# Swapping side chains on a minibinder against ScdA

The surface that this binder covered on ScdA, a bacterial iron-sulfur cluster repair protein, was almost entirely helical. It presented leucines, isoleucines and aromatic rings interspersed with charged and polar side chains.

Target sequence: MDPADADTLRTGVGQLAAEHDEVGGALHRIRDLAMGYALPPDACATYDLTFRSLREFEADIHRHVHLENNILLPGMAALIA

Starting sequence of the 78-residue minibinder: RRIRFDLKGFSEADKGLIIRILQELVEYFPTYRVSRKLRESLDDDIKEKYDRKQEGPMDDREDFAIDLLEQLEEEDEQ

Predicted structure:
């Protein structure tokens, strides 16, 4: 592995690991702003679609973070060790 | 393609709320791009396992969020 490539990977790994807690915080803030994704009684169709999409997005982000923690980051640590 | 949203049902309070939510959400995508770059360095068998488990429409979700945010901000600036 080219030393410059290894340094780029090391920087990316550090950035990703440091940002995982921030992602959880962002999802909590979004859920709080959305009031737990509770749809107001007079919400328009686009509002409803947005909340449904955000619920699905939250689930997708949780899955991606889980895979990053359990497959990607350990695989990267093995490569650059 | 860019999604065109019907915005006529949004009150000013609703638009402000959705803009705030979408602003938080779009800050995630740089992190997501870092993970996609890093995965290119994995051995092919590990990368294939990782990609199979990551199946989902994340690019579509980003497009939705960006398109809606841009359209809400365009209307708000008028």
């Amino acid at each position: 592995m080219d030393p410059a490539d290894a340094d780029t990977l090391r920087t990316g790994v550090g950035q990703l690991a440091a940002e995982h807690d921030e992602v959880g915080g962002a999802l909590h803030r979004i859920r709080d702003l959305a009031m737990g994704y509770a749809l107001p009684p007079d919400a328009c169709a686009t509002y409803d679609l947005t909340f449904r999409s955000l619920r699905e997005f939250e689930a997708d982000i949780h899955r991606h973070v889980h895979l990053e923690n359990n497959i990607l980051l350990p695989g990267m640590a093995a490569l650059i060790a | 393609r860019r999604i065109r949203f019907d915005l006529k049902g949004f009150s000013e309070a609703d638009k402000g709320l959705i803009i705030r939510i979408l602003q938080e959400l779009v800050e995630y995508f740089p992190t997501y791009r870092v993970s996609r770059k890093l995965r290119e360095s994995l051995d092919d068998d590990i990368k294939e396992k990782y990609d199979r488990k990551q199946e989902g429409p994340m690019d579509d979700r980003e497009d939705f969020a960006i398109d809606l945010l841009e359209q809400l901000e365009e209307e708000d600036e008028q």

Every structure and outcome here was computed, and none was confirmed by experiment. Each variant was made from the best design so far, called the template, and compared with it. Swaps always refer to binder positions.

At the start, the binder's long first helix ran from target Y47 and L33, past F57, to L9 and M76. Its second helix covered target L67 and I71, and its third lay along the stretch from target L49 to H64.

## R61F

For the R61F variant, predicted affinity stayed about level with the template. The third-helix arginine had formed salt bridges with target E56 and D60. Phenylalanine gave those up and rested against target S53, L54 and F57, so nonpolar packing may have offset the lost charge pairs. The swap was not kept.

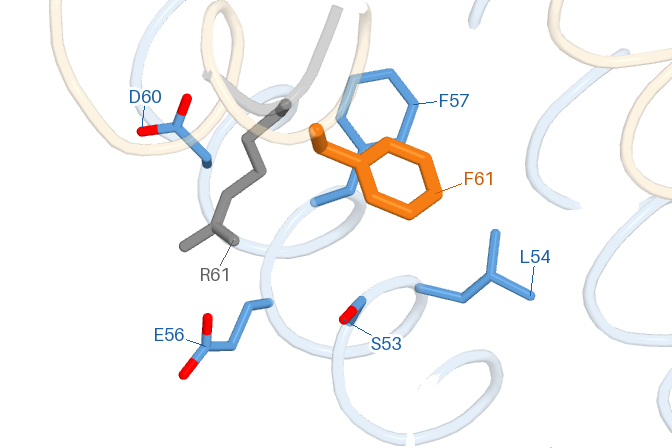
R61F beside target S53, L54, E56, F57 and D60, with the old side chain gray, the new one orange and target residues blue. In every panel, a dashed line is a polar contact in that particular model; only those that persist from model to model count as bonds in the text.

## F29D

F29D seemed neutral for modelled binding. The first-helix phenylalanine had touched target F57, whereas aspartate found no stable partner. That ring contact was apparently dispensable, perhaps because other binder residues also covered target F57. The template was unchanged.

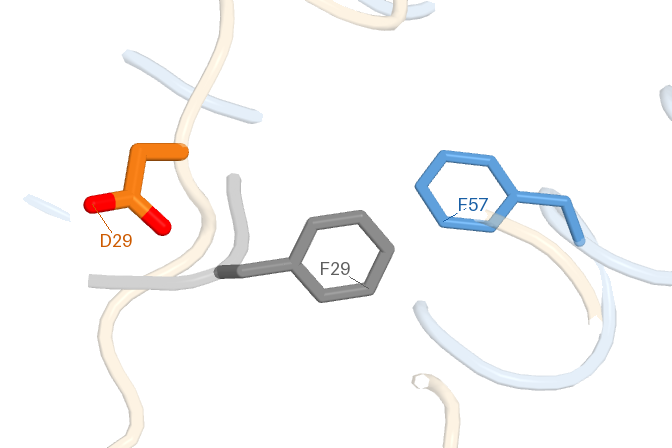
F29D with target F57.

## S35A

The S35A variant was predicted to bind better and became the template. Alanine, in the first helix, still lay against target L16 and E68 but lost serine's hydrogen bond to E68. A hydroxyl must shed water to enter an interface, and its hydrogen bond does not always repay that cost. Alanine also favors helices, and either effect could have helped.

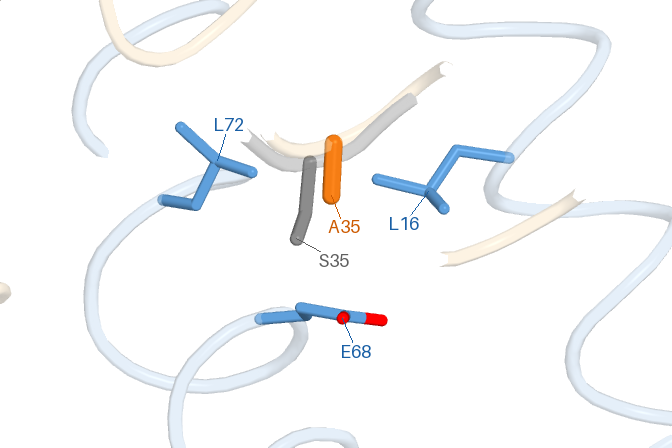
S35A among target L16, E68 and L72.

## R20K, Y28H and L38V

With R20K, Y28H and L38V in the first helix, the binder was expected to bind worse, and the swaps were dropped. Lysine preserved the contact with target L33. Histidine left tyrosine's site around target V23 and I61 and hydrogen-bonded to E22 and R29 instead. Valine kept target G12 and M76 but no longer reached L9, V13, L16 or L72. Either retreat from nonpolar surface could explain the decline.

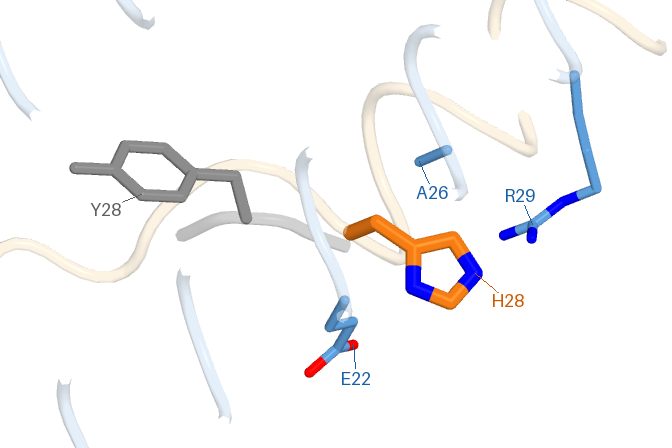
Y28H near target E22, A26 and R29, with the old binder laid onto the new pose.

## I46W, K53W and G56Y

Together, I46W, K53W and G56Y were a large loss for predicted binding and were discarded. In the second helix, binder I46 had grazed target I71, and binder K53 had lain across target L67 and I71. The loop glycine had only brushed target H64. The variant could not be placed reliably on the target, so crowding by the three bulky rings remained a guess.

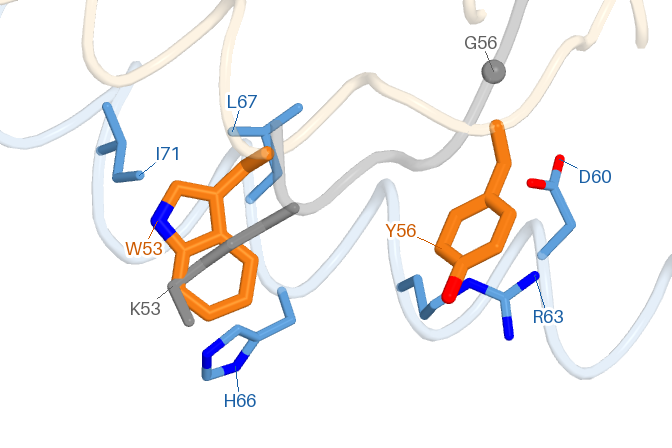
K53W and G56Y with target D60, R63, H66, L67 and I71.

## L42M, E55K and A65K

Bearing L42M, E55K and A65K, the binder was predicted to bind far less strongly, so the template stood. The loop leucine had covered target L72, G75 and M76, the loop glutamate had paired with target R63, and the third-helix alanine had touched target F57. Lysines could have repelled that arginine or put charge against the ring, but no trustworthy pose emerged to show the cause.

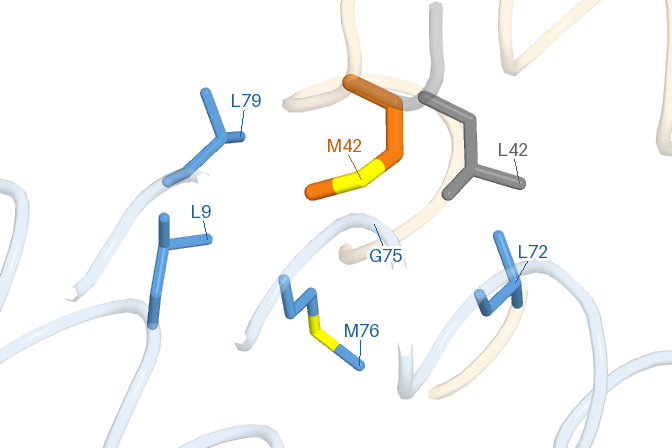
L42M with target L9, L72, G75, M76 and L79.

## V34R

For the V34R variant, computed affinity rose, and the swap was carried forward. Valine in the first helix had touched target G12 and Q15. Arginine extended along target L16, hydrogen-bonded to Q15 and formed a salt bridge with E19. Its nonpolar stem and charged tip probably suited this mixed patch.

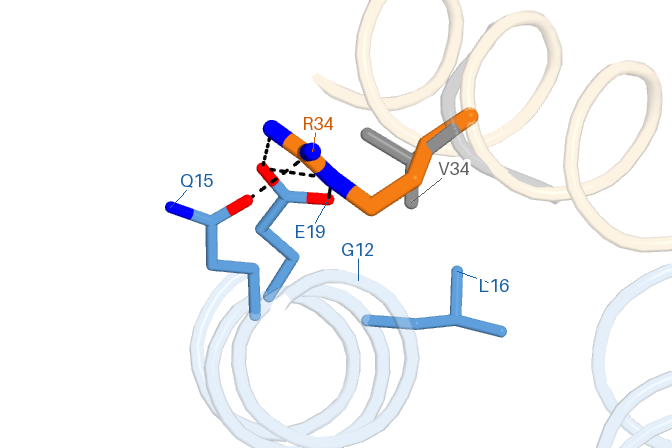
V34R beside target G12, Q15, L16 and E19.

## I18F, L25A and R61F

The combination of I18F, L25A and R61F appeared to help predicted binding, and all three entered the template. In the first helix, binder F18 met target Y47, T50 and F51, where isoleucine had touched L54. Alanine at binder position 25 kept target F57 but released I30, E58 and I61. Binder F61 exchanged a salt bridge to target D60 for packing across S53, L54 and F57. R61F alone had been neutral on the starting design, so the gain may have come from its companions or from a better joint fit.

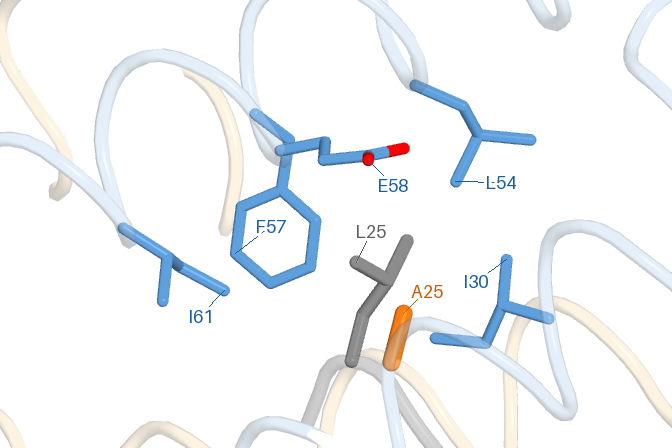
L25A among target I30, L54, F57, E58 and I61.

## L38Y

The L38Y variant bound far worse in the prediction and was set aside. Leucine had nestled among target G12, V13, L16, L72 and M76, while tyrosine retained only G12 and M76. Valine had been left with the same partners, suggesting that this site fitted leucine's shape better than a shorter branch or a long, polar-tipped ring.

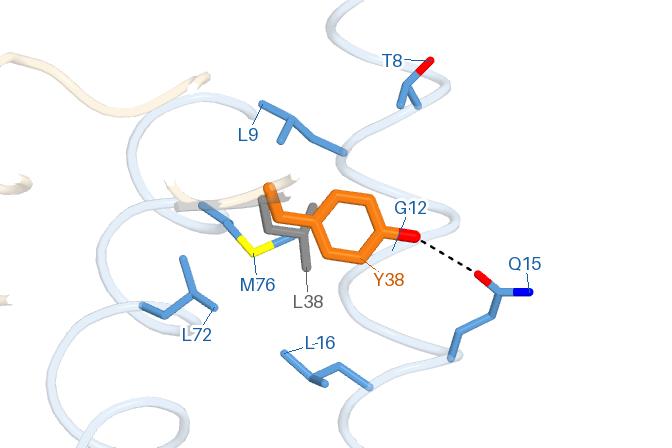
L38Y with target L9, G12, L16, L72 and M76.

## T31E, Y32D and Y50N

With T31E, Y32D and Y50N in place, modelled binding was far worse, and the template was retained. In the first helix, threonine had hydrogen-bonded to target E19 and tyrosine had leaned on target H64. Binder Y50, in the second helix, had covered target L67, E68, I71 and L72. None of the replacements held a lasting contact. Repulsion from target E19 and the loss of both rings were plausible contributors.

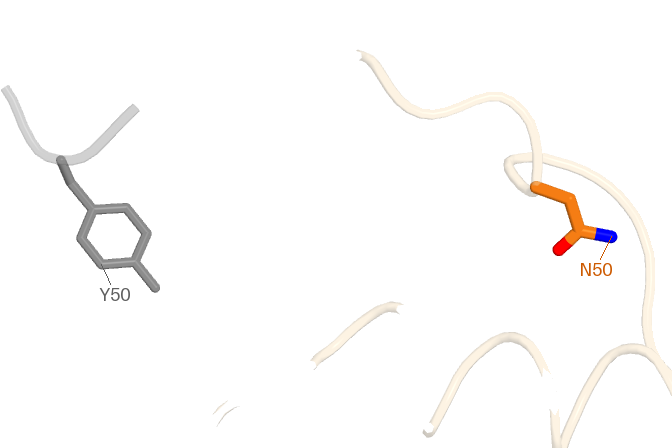
Y50N with the old binder laid onto the new pose and no target residue near enough to draw.

## M58I

M58I was about neutral for predicted binding and was not adopted. Isoleucine in the third helix preserved methionine's contacts with target F57, D60 and H64, losing only I61. Either nonpolar side chain seemed adequate here.

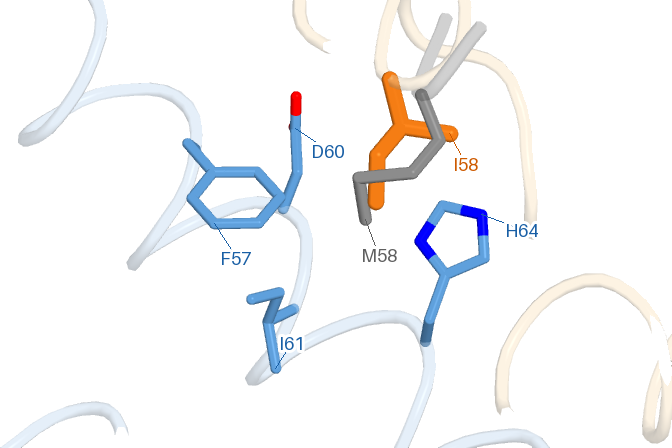
M58I beside target F57, D60, I61 and H64.

## R20Q, L42I and Y50R

Carrying R20Q, L42I and Y50R, the binder was expected to bind far less strongly, and none was kept. Glutamine only skimmed target L33, which arginine had rested on. Isoleucine held target M76 but traded L72 and G75 for L9. Binder R50 lost the tyrosine's contacts around target L67 and I71, a patch probably ill suited to charge. The whole binder also shifted, further blurring the individual effects.

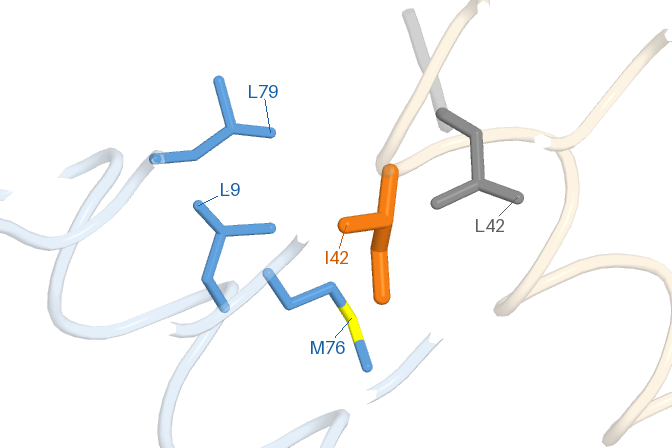
L42I near target L9, M76 and L79, with the old binder laid onto the new pose.

## D14Q, Y50F and Q54S

For the variant with D14Q, Y50F and Q54S, predicted affinity rose, making it the template. Glutamine in the first helix touched target Y47, as aspartate had. Phenylalanine retained target L67, E68, I71 and L72, suggesting that tyrosine's hydroxyl was unnecessary. Binder Q54 had hydrogen-bonded to target H64 and touched L67, whereas serine made backbone hydrogen bonds with target R63 and H64. No single swap could be credited.

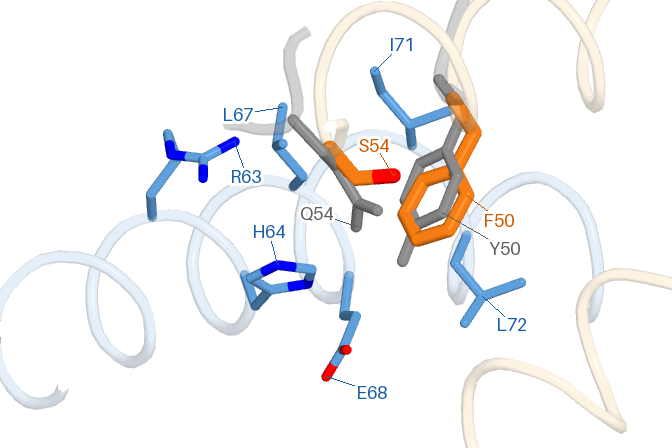
Y50F and Q54S with target R63, H64, L67, E68, I71 and L72.

## R34I, F50K and K53Q

R34I, F50K and K53Q together hurt computed binding badly and were dropped. None of the new residues settled against the target. The binder lost arginine's bonds to target Q15 and E19, the ring's cover of L67 and I71, and a backbone hydrogen bond to R63. Every variant lacking a ring at binder position 50 had now fared far worse, though always alongside other swaps.

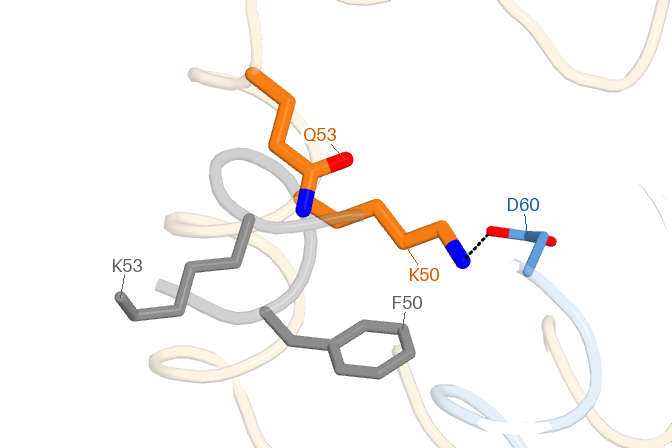
F50K and K53Q with target D60, the old binder laid onto the new pose.

## I3M, T31S and K53R

The variant with I3M, T31S and K53R was predicted to bind about equally, leaving the template in place. Binder position 3, in a loop, had no regular partner before or after. Serine preserved the hydrogen bond to target E19, so threonine's methyl group seemed expendable. Arginine lost target I71 but kept L67 and the backbone bond to R63.

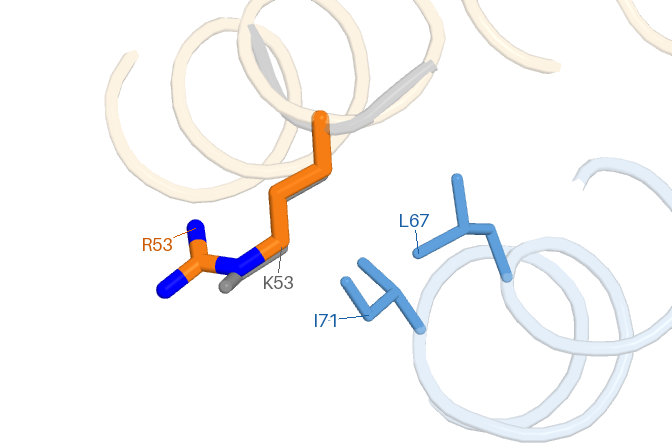
K53R beside target L67 and I71.

## G9W, L17F and R20E

With G9W, L17F and R20E, the binder was expected to bind worse, and the swaps were discarded. Tryptophan settled on target C44, which the loop glycine had hardly reached. Phenylalanine in the first helix kept target L33 and added A34, M35, Y47 and F51, while glutamate stayed on L33. These broader contacts did not explain the decline.

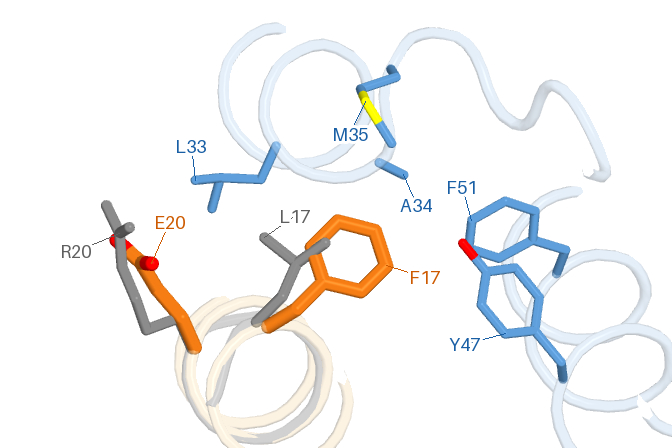
L17F and R20E with target L33, A34, M35, Y47 and F51.

## Y28I

Y28I was a loss for predicted binding and was not kept. Isoleucine retained tyrosine's partners, target V23, F57 and I61, and added A26 and L27. Elsewhere, binder A25 lost target F57, binder L38 lost target L9, and binder K53 lost its backbone bond to target R63. The branched side chain may have subtly reseated the binder.

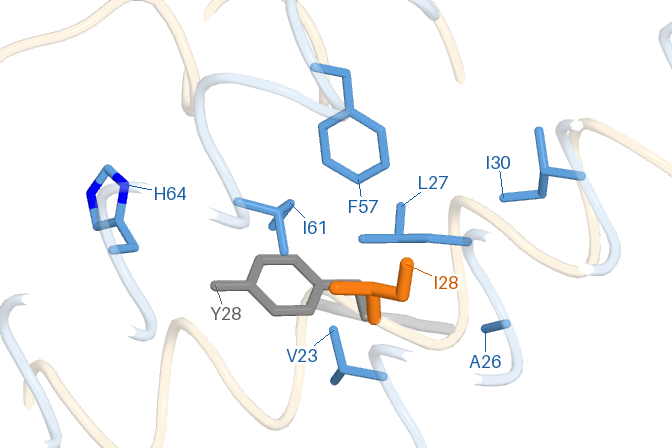
Y28I among target V23, A26, L27, F57 and I61.

## The resulting design

The best design was the template established by D14Q, Y50F and Q54S, which also carried S35A, V34R, I18F, L25A and R61F. It was predicted to bind far better than the start, with a confidently modelled interface.

Final sequence: RRIRFDLKGFSEAQKGLFIRILQEAVEYFPTYRRARKLRESLDDDIKEKFDRKSEGPMDDFEDFAIDLLEQLEEEDEQ

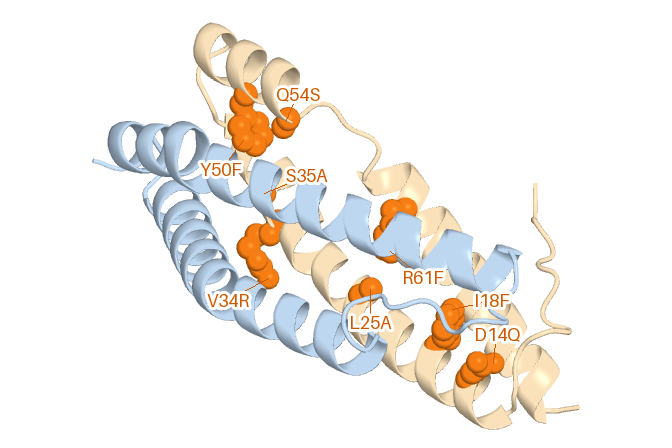
The whole final complex, with the target pale blue, the binder pale orange and side chains that differ from the start as orange spheres.

## What the predictions favored

The predictions favored well-fitted nonpolar side chains. Binder position 38 suited leucine, facing target V13, L16 and M76. Binder position 50 suited an aromatic ring over target L67, I71 and L72, and position 28 did best with tyrosine against target V23, F57 and I61. Alanine was preferred to serine at binder position 35, and phenylalanines at 18 and 61 were favored as a set with alanine at 25.

Among polar contacts, the predictions favored arginine at binder position 34, reaching target Q15 and E19. The best design also kept a small hydroxyl-bearing residue at binder position 31 and backbone hydrogen bonds from positions 53 to 55 to target R63, with 54 also bonding to target H64. Binder positions 29 and 58 tolerated the swaps tried.

The predictions argued against tyrosine at binder position 38 and isoleucine at 28. Less certainly, because the swaps came in groups, they disfavored charged or small polar residues at 50, several bulky rings around the second helix, and lysines at 55 and 65. Touching more of the target did not by itself improve predicted binding.